Q: The target is a rhodanese-related sulfurtransferase from Bradyrhizobium, or possibly one domain of it.

Target sequence: MRDQREPLKALQDWYASQCDGEWEHQYGIKIGTLDNPGWTLRIDLSSTDLAVRPFTEVKVQGDDDDDWCHCRVRREVFEAFCGPNHLGDVISIFLAWAITAAREAQH

Starting minibinder: HSLEITPELLEAMQKAFDEIAAAAKKRGIDETYLFLELAGDSYGVVYESYSDDPSADLPEYYRVRKTAKTREEALAAIEAIKEKALKRLQ

Predicted structure:
């Protein structure tokens, strides 16, 4: 498995920053496996600054059947789907979007 | 908050799902999932399957979930969920 420690740590830090004693009892993060093979990632955005932030859908297909990513926001959920070696990539896409939103809120 | 998503947990999820998916394919179940959830101060491990084949002798929708408070318990929960899924798919 490719080293995904840095993206996973950063996602965990984001999750911790949303925890306020109430959000995490209704919402959270869900990581699943796909039969294609691959991963799915779902991050609840409700009651966060990201819930109303626009996200431009990302859909990438490389040369191999395993080299793909698809990220979108639907109904206040960040949804990502990817090949088996791309979980860190979809996490990084989410975090780049979330960090940009945090910088804009400071202005 | 001390919950971690580690490469070890993700590897365990993938290995468990490989076995579940192979068994589901032999039974003709074409929609099956294994999830790791972060929820409050605990992990959730969830197996779901959907079948609309009346000859499969399985319910149309099946879901089982186990919670875990630590990474070690989450690893054990992944194994327990895998064994439940495999037994059901026999």
């Amino acid at each position: 498995m490719r080293d995904q420690r840095e993206p996973l740590k950063a996602l965990q830090d984001w999750y911790a920053s949303q925890c306020d004693g109430e959000w995490e009892h209704q919402y959270g993060i869900k990581i699943g496996t796909l039969d294609n093979p691959g991963w799915t990632l779902r991050i609840d955005l409700s009651s966060t600054d990201l819930a109303v932030r626009p996200f431009t859908e990302v859909k990438v297909q490389g040369d191999d059947d395993d080299d793909w990513c698809h990220c979108r926001v639907r109904r206040e959920v960040f949804e990502a789907f990817c090949g088996p070696n791309h979980l860190g990539d979809v996490i990084s896409i989410f975090l780049a979007w979330a960090i940009t939103a945090a910088r804009e809120a400071q202005h | 908050h001390s919950l971690e998503i580690t490469p070890e947990l993700l590897e365990a999820m993938q290995k468990a799902f490989d076995e579940i998916a192979a068994a589901a394919k032999k039974r003709g179940i074409d929609e099956t999932y294994l999830f790791l959830e972060l929820a409050g101060d605990s992990y959730g491990v969830v197996y779901e399957s959907y079948s609309d084949d009346p000859s499969a002798d399985l319910p149309e929708y099946y879901r089982v979930r186990k919670t875990a408070k630590t990474r070690e318990e989450a690893l054990a929960a992944i194994e327990a969920i895998k064994e439940k899924a495999l037994k059901r798919l026999q």

Where is the site?

A: It spans the target's I29 to L34 strand, nearby W39, and a helix bearing L8, Q12 and Y15. Residues are the binder's unless marked as the target's. All structures and outcomes here are computed predictions, with no binding measured.

Q: In the first trial, do S2->L and Q14->R leave binding intact?

A: Yes, and predicted binding improves greatly. In the opening loop, S2 has no steady contact, whereas L2 rests against target A16. On the first helix, R14 keeps glutamine's contact with target W39, reaches target T33 and hydrogen-bonds to the target's G38 backbone. Either the added nonpolar surface or the longer polar reach could help. Both replacements carry forward.

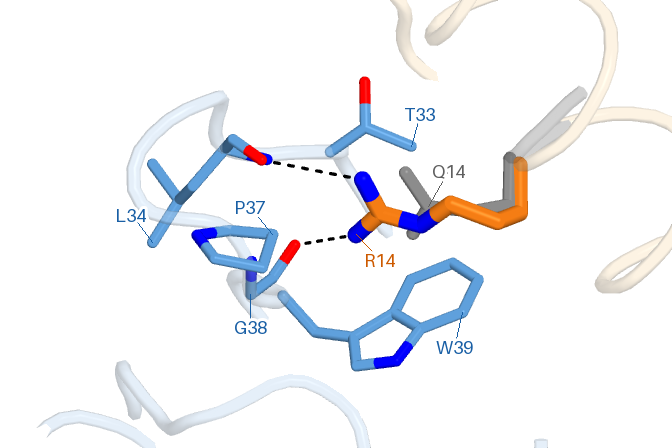
Q14->R beside target T33, G38 and W39, with the old side chain gray, the new orange and target residues blue. The close-ups each come from a single predicted structure, whose polar contacts are dashed; only those that persist from model to model count as bonds in the text.

Q: How does L10->P with D30->H rank against the best design so far?

A: Far below it, with no reliable pose predicted. L10 nestles against target M1, L8, I31 and W39, while strand residue D30 only grazes target D35. Proline probably sacrifices that packing and disturbs the helix, though its effect is not isolated.

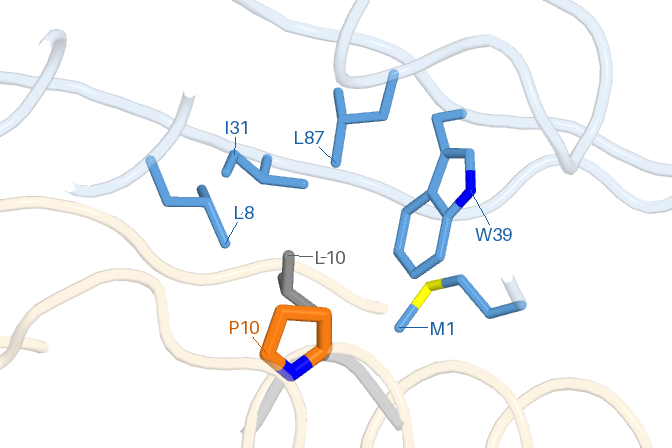
L10->P overlaid on the earlier pose, near target L8, I31 and W39.

Q: Do L10->W, L36->W and L38->S make a stronger or weaker binder?

A: Much weaker in the prediction, which cannot place it confidently. L36 and L38 normally pair their strand backbones with target I31 and I29, and L38 touches target Y15. The tryptophans may crowd the interface, while serine removes nonpolar surface.

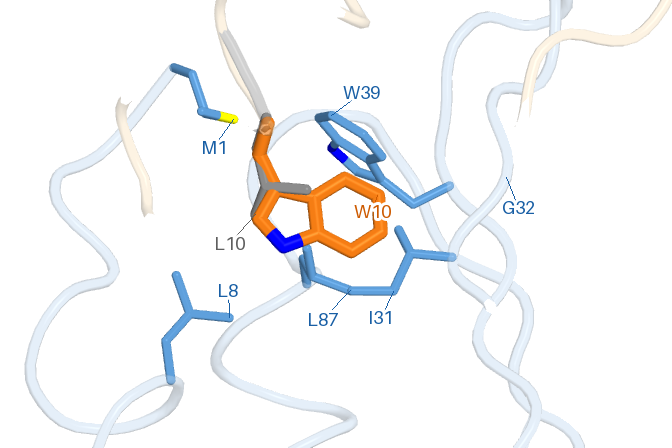
L10->W overlaid on the earlier pose, near target L8, I31 and W39.

Q: Does binding survive M13->K with A39->H?

A: Predicted binding is impaired, and the pose changes. Helix residue M13 brushes target I31 and T33, but lysine finds no steady partner. Strand residue A39 skims target Y15, E24 and Y27, whereas histidine meets target Q61 and hydrogen-bonds to the target's G62 backbone, outside the original site.

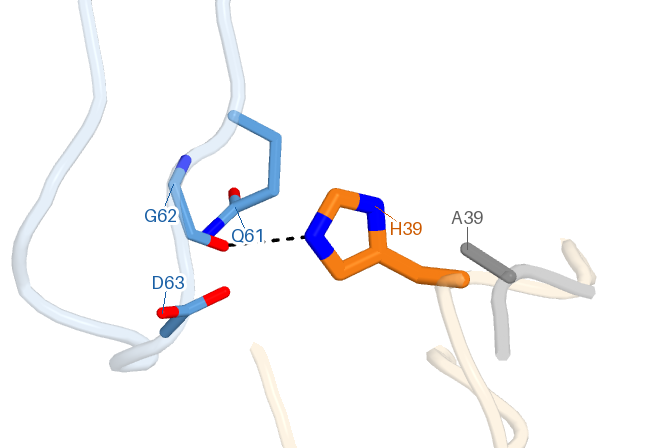
A39->H near target Q61 and G62, with the old binder overlaid on the new pose.

Q: Where does R14->V with F17->H rank?

A: About level with the best design so far in predicted binding, and neither is kept. V14 retains only target W39. F17 lies against target T33, L34 and D35, while histidine contacts just T33, adding a hydrogen bond that may offset the losses.

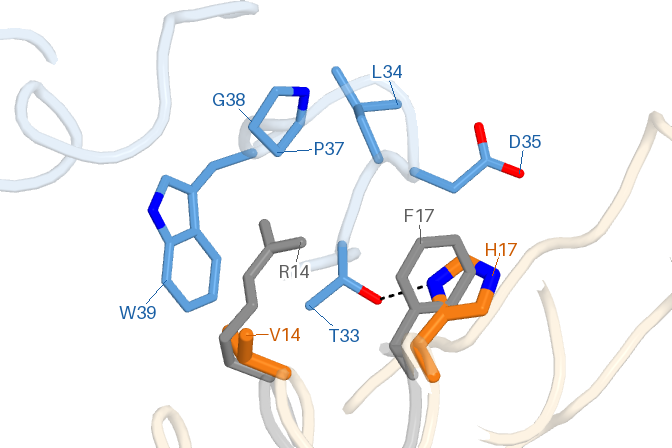
R14->V and F17->H near target T33, L34, D35 and W39.

Q: Is L10->D alone stronger or weaker?

A: Far weaker, by prediction. The binder shifts, and aspartate holds no steady contact. Burying a charge among the target's L8, I31 and W39, where leucine sits, is probably too costly.

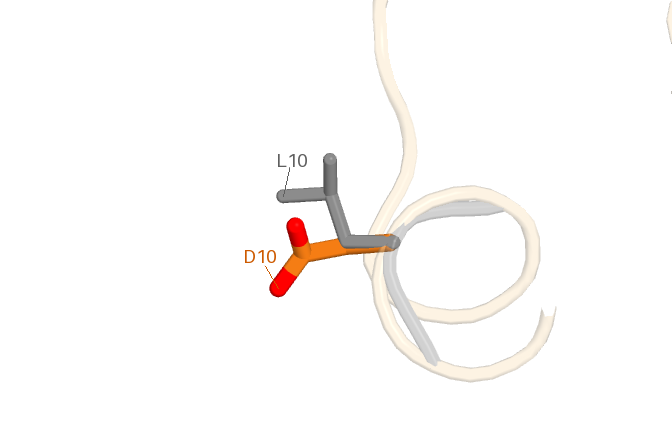
L10->D, with the old binder overlaid on the new pose.

Q: Do P7->Y and M13->Q preserve binding?

A: No, predicted binding suffers badly. Early in the helix, P7 leans on target R5 and L8; tyrosine keeps the latter and hydrogen-bonds to target E6. Q13 touches target T33 and bonds to the target's I31 backbone. However, G40 loses its backbone bond to target E24, so new hydrogen bonds need not mean a better fit.

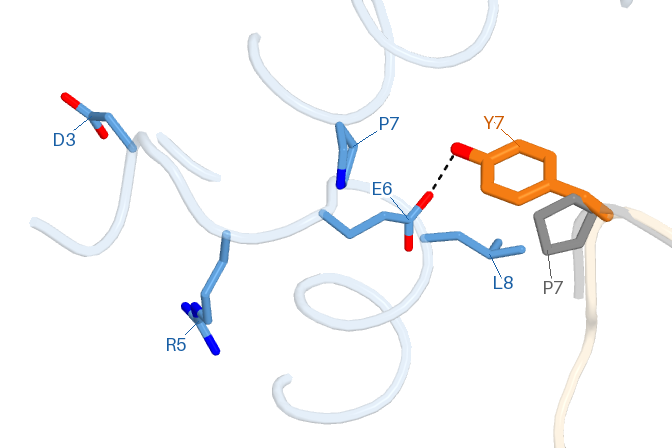
P7->Y near target R5, E6 and L8.

Q: How does the trial of E4->L, L36->E and L38->M rank?

A: Far below the best design so far, without a dependable modelled pose. Loop residue E4 normally touches target Q12, and both leucines belong to the paired strand. A charge at 36 may disrupt that pairing, but any of the three could contribute.

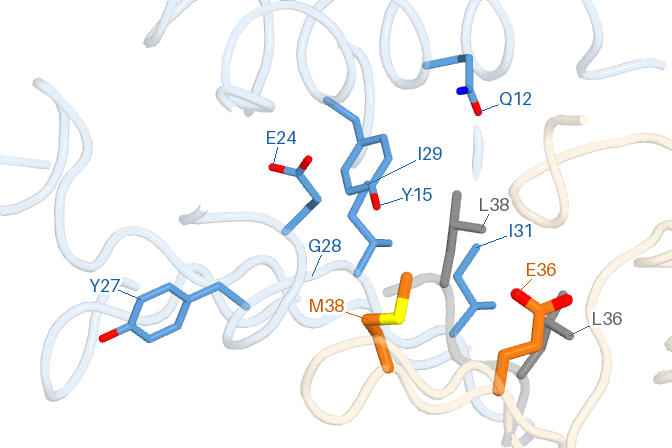
L38->M and L36->E overlaid on the earlier pose, near target Y15, I29 and I31.

Q: Is F35->R with A39->D stronger or weaker?

A: Neither: predicted binding is about on par, and the pair is not kept. On the strand, F35 covers target K30 and G32, which arginine only grazes, and position 39 stays peripheral. A new salt bridge from K25 to target D35, plus L38 packing against target I29, may compensate.

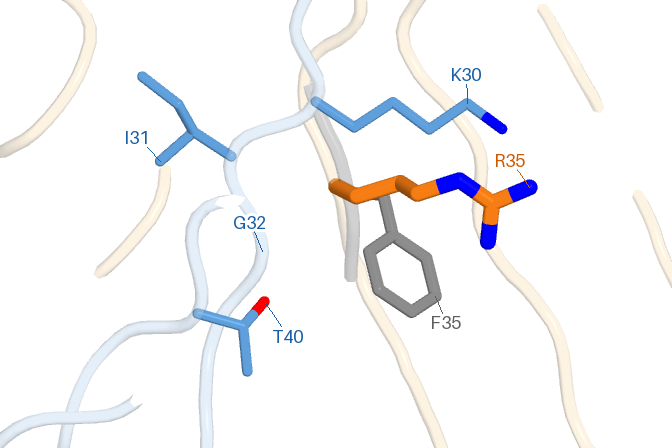
F35->R near target K30, I31 and G32.

Q: Do L3->Q, F35->Y and L38->I leave binding intact?

A: Yes, they improve predicted binding, and all carry forward. Q3 keeps the loop's backbone bond to target Q12. Y35 retains target K30 but loses target G32, and I38 keeps the pairing with target I29 but loses target Y15. E11 gains contact with target M1. These contacts do not clearly explain the improvement.

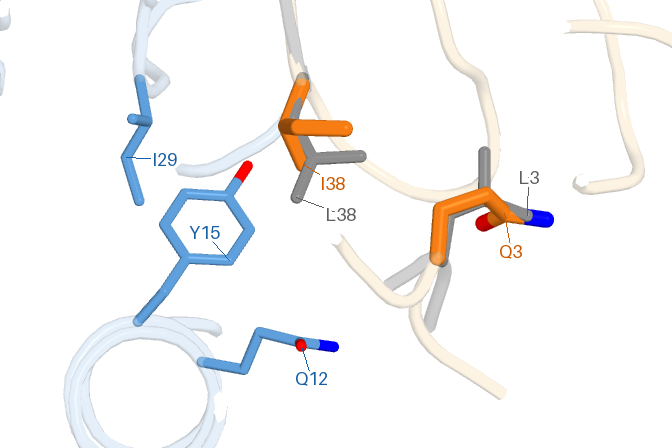
L38->I and L3->Q near target Q12, Y15 and I29.

Q: Where do M13->R, Y35->E and I38->L together rank?

A: Far below the best design so far, in a different predicted pose. Position 35 leaves target K30 for a salt bridge with target K59, and neither R13 nor L38 holds a steady contact. Since L38 is tolerated earlier, suspicion falls on the new charges.

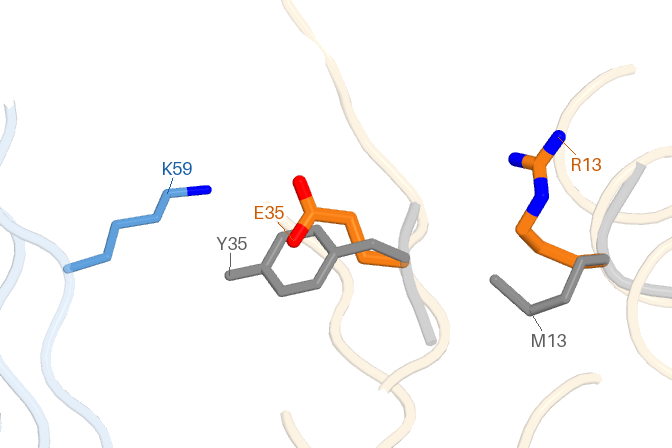
Y35->E and M13->R with target K59, the old binder overlaid on the new pose.

Q: Is E8->Q with L36->K stronger or weaker?

A: Much weaker as modelled, and the binder moves. Helix position 8 loses its salt bridge to target R5, and position 36 its backbone pairing with target I31. Although that pairing uses the backbone, leucine may help hold the strand in place.

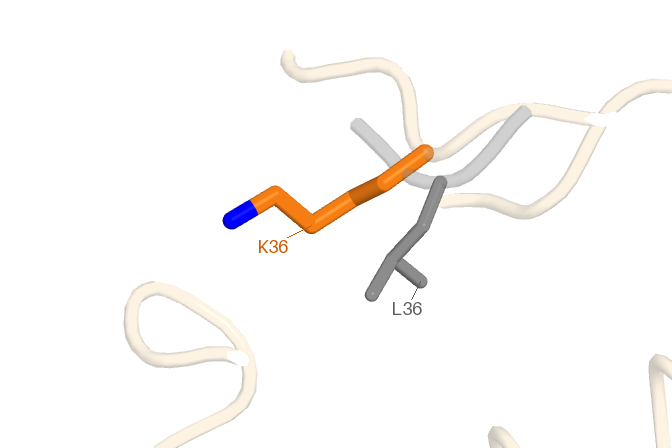
L36->K, with the old binder overlaid on the new pose.

Q: Does L10->Y preserve binding?

A: No, it severely impairs predicted binding and leaves the pose uncertain. Leucine fits against target L8, I31 and W39. Taken with proline, tryptophan and aspartate, tyrosine suggests this spot needs a medium-sized, nonpolar residue that suits a helix.

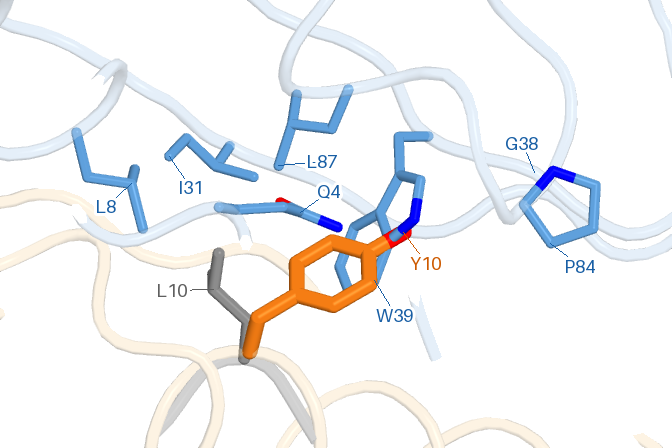
L10->Y overlaid on the earlier pose, near target L8, I31 and W39.

Q: How do L2->I, R14->D and Y35->V rank together?

A: Far below the best design so far, with no trustworthy placement predicted. The old residues touch target A16, W39 and K30, respectively. Aspartate shortens position 14 and reverses its charge, which may matter more than the earlier valine, but the causes cannot be separated.

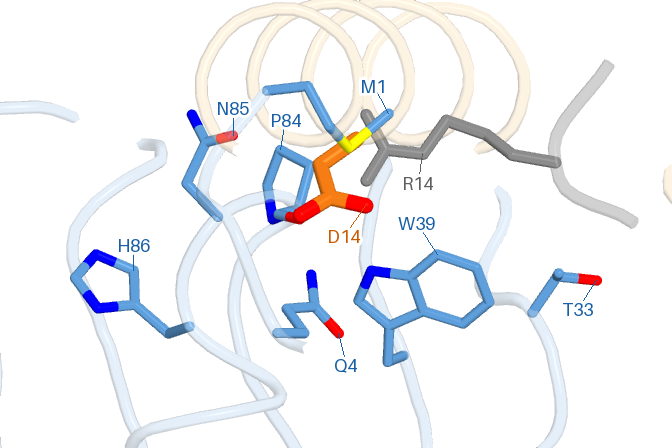
R14->D overlaid on the earlier pose, near target T33 and W39.

Q: Is T6->S stronger or weaker?

A: Far weaker in the prediction. Just before the helix, threonine brushes target R5 and L8, while serine, one methyl smaller, brushes only the latter. Such light contacts do not explain so large a drop.

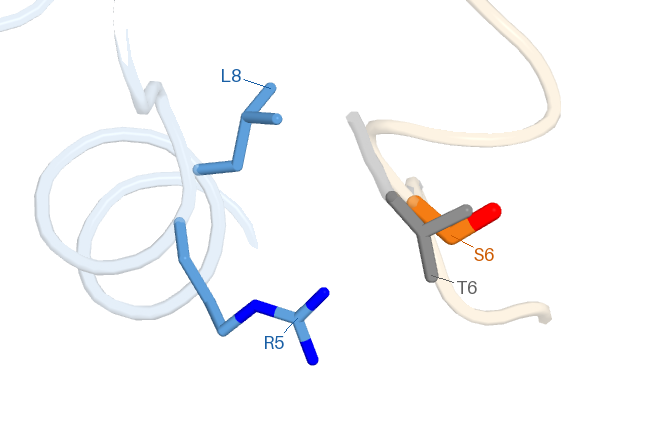
T6->S near target R5 and L8.

Q: Do I5->Y and P7->L leave binding intact?

A: No, they impair predicted binding. Loop residue I5 tucks against target L8 and I31 and bonds through its backbone to target Q12; tyrosine, perhaps too bulky, holds none of these. L7 meets target M1, Q4 and L8 but loses proline's contact with target R5. L2 also leaves target A16, and E8 loses its salt bridge.

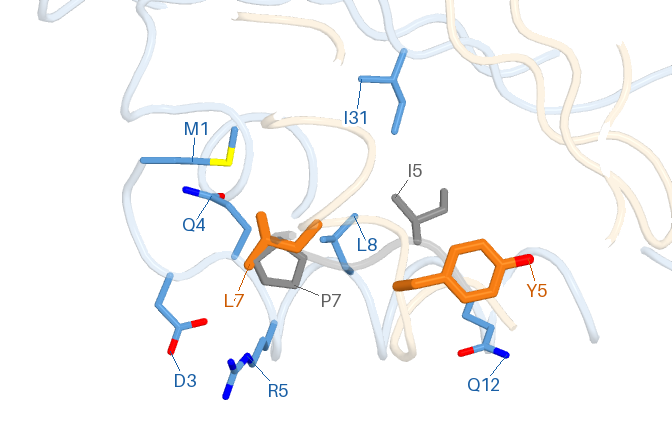
P7->L and I5->Y near target R5, L8, Q12 and I31.

Q: Where does Y35->E alone rank?

A: Above the best design so far in predicted binding, and it is kept. Glutamate retains target K30 and adds target G32. Its charge may suit the lysine, though no salt bridge appears. Y33 gains contacts with target G32 and T40, and I5 with target I29, while Q3, E8 and E11 lose theirs with target Q12, R5 and M1. The earlier drop involving E35 therefore probably reflects M13->R or the combination.

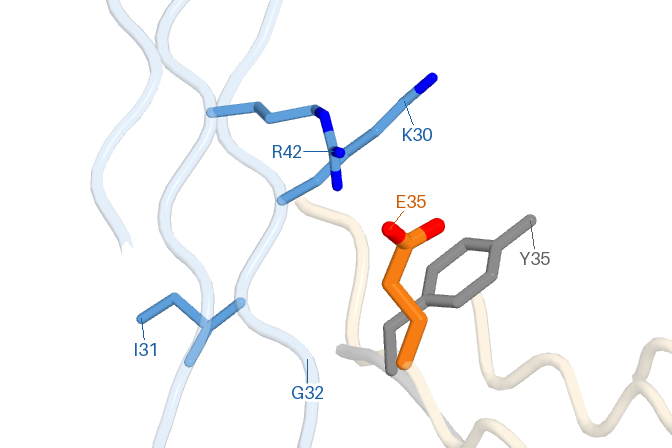
Y35->E near target K30, G32 and R42.

Q: Which design is best overall?

A: The one carrying S2->L, L3->Q, Q14->R, F35->E and L38->I. It ranks far above the start, with a confidently predicted interface.

Its sequence: HLQEITPELLEAMRKAFDEIAAAAKKRGIDETYLELEIAGDSYGVVYESYSDDPSADLPEYYRVRKTAKTREEALAAIEAIKEKALKRLQ

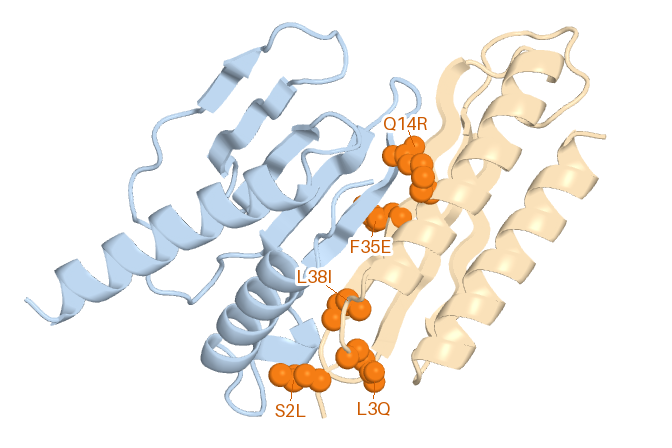
The final complex, with the target pale blue, the binder pale orange and side chains that differ from the start as orange spheres.

Q: What does this target want from a binder?

A: The predictions favor a strand whose L34, L36 and I38 backbones pair with target T33, I31 and I29, followed by G40 bonding to target Y15 and E24. Alongside it, they favor medium-sized nonpolar side chains, I5 and L10, against target L8 and I31, with L2 and P7 along the target's helix and threonine at 6.

Glutamate is preferred to tyrosine at 35, beside target K30. R14 offers long polar reach and F17 an aromatic surface near target T33, though valine and histidine together do about as well.

The predictions disfavor aspartate or tyrosine at 10 and serine at 6. With less certainty, because the replacements come in groups, they also disfavor proline or tryptophan at 10, charge or bulk at 36, polar residues at 13, and larger side chains at 5 and 7.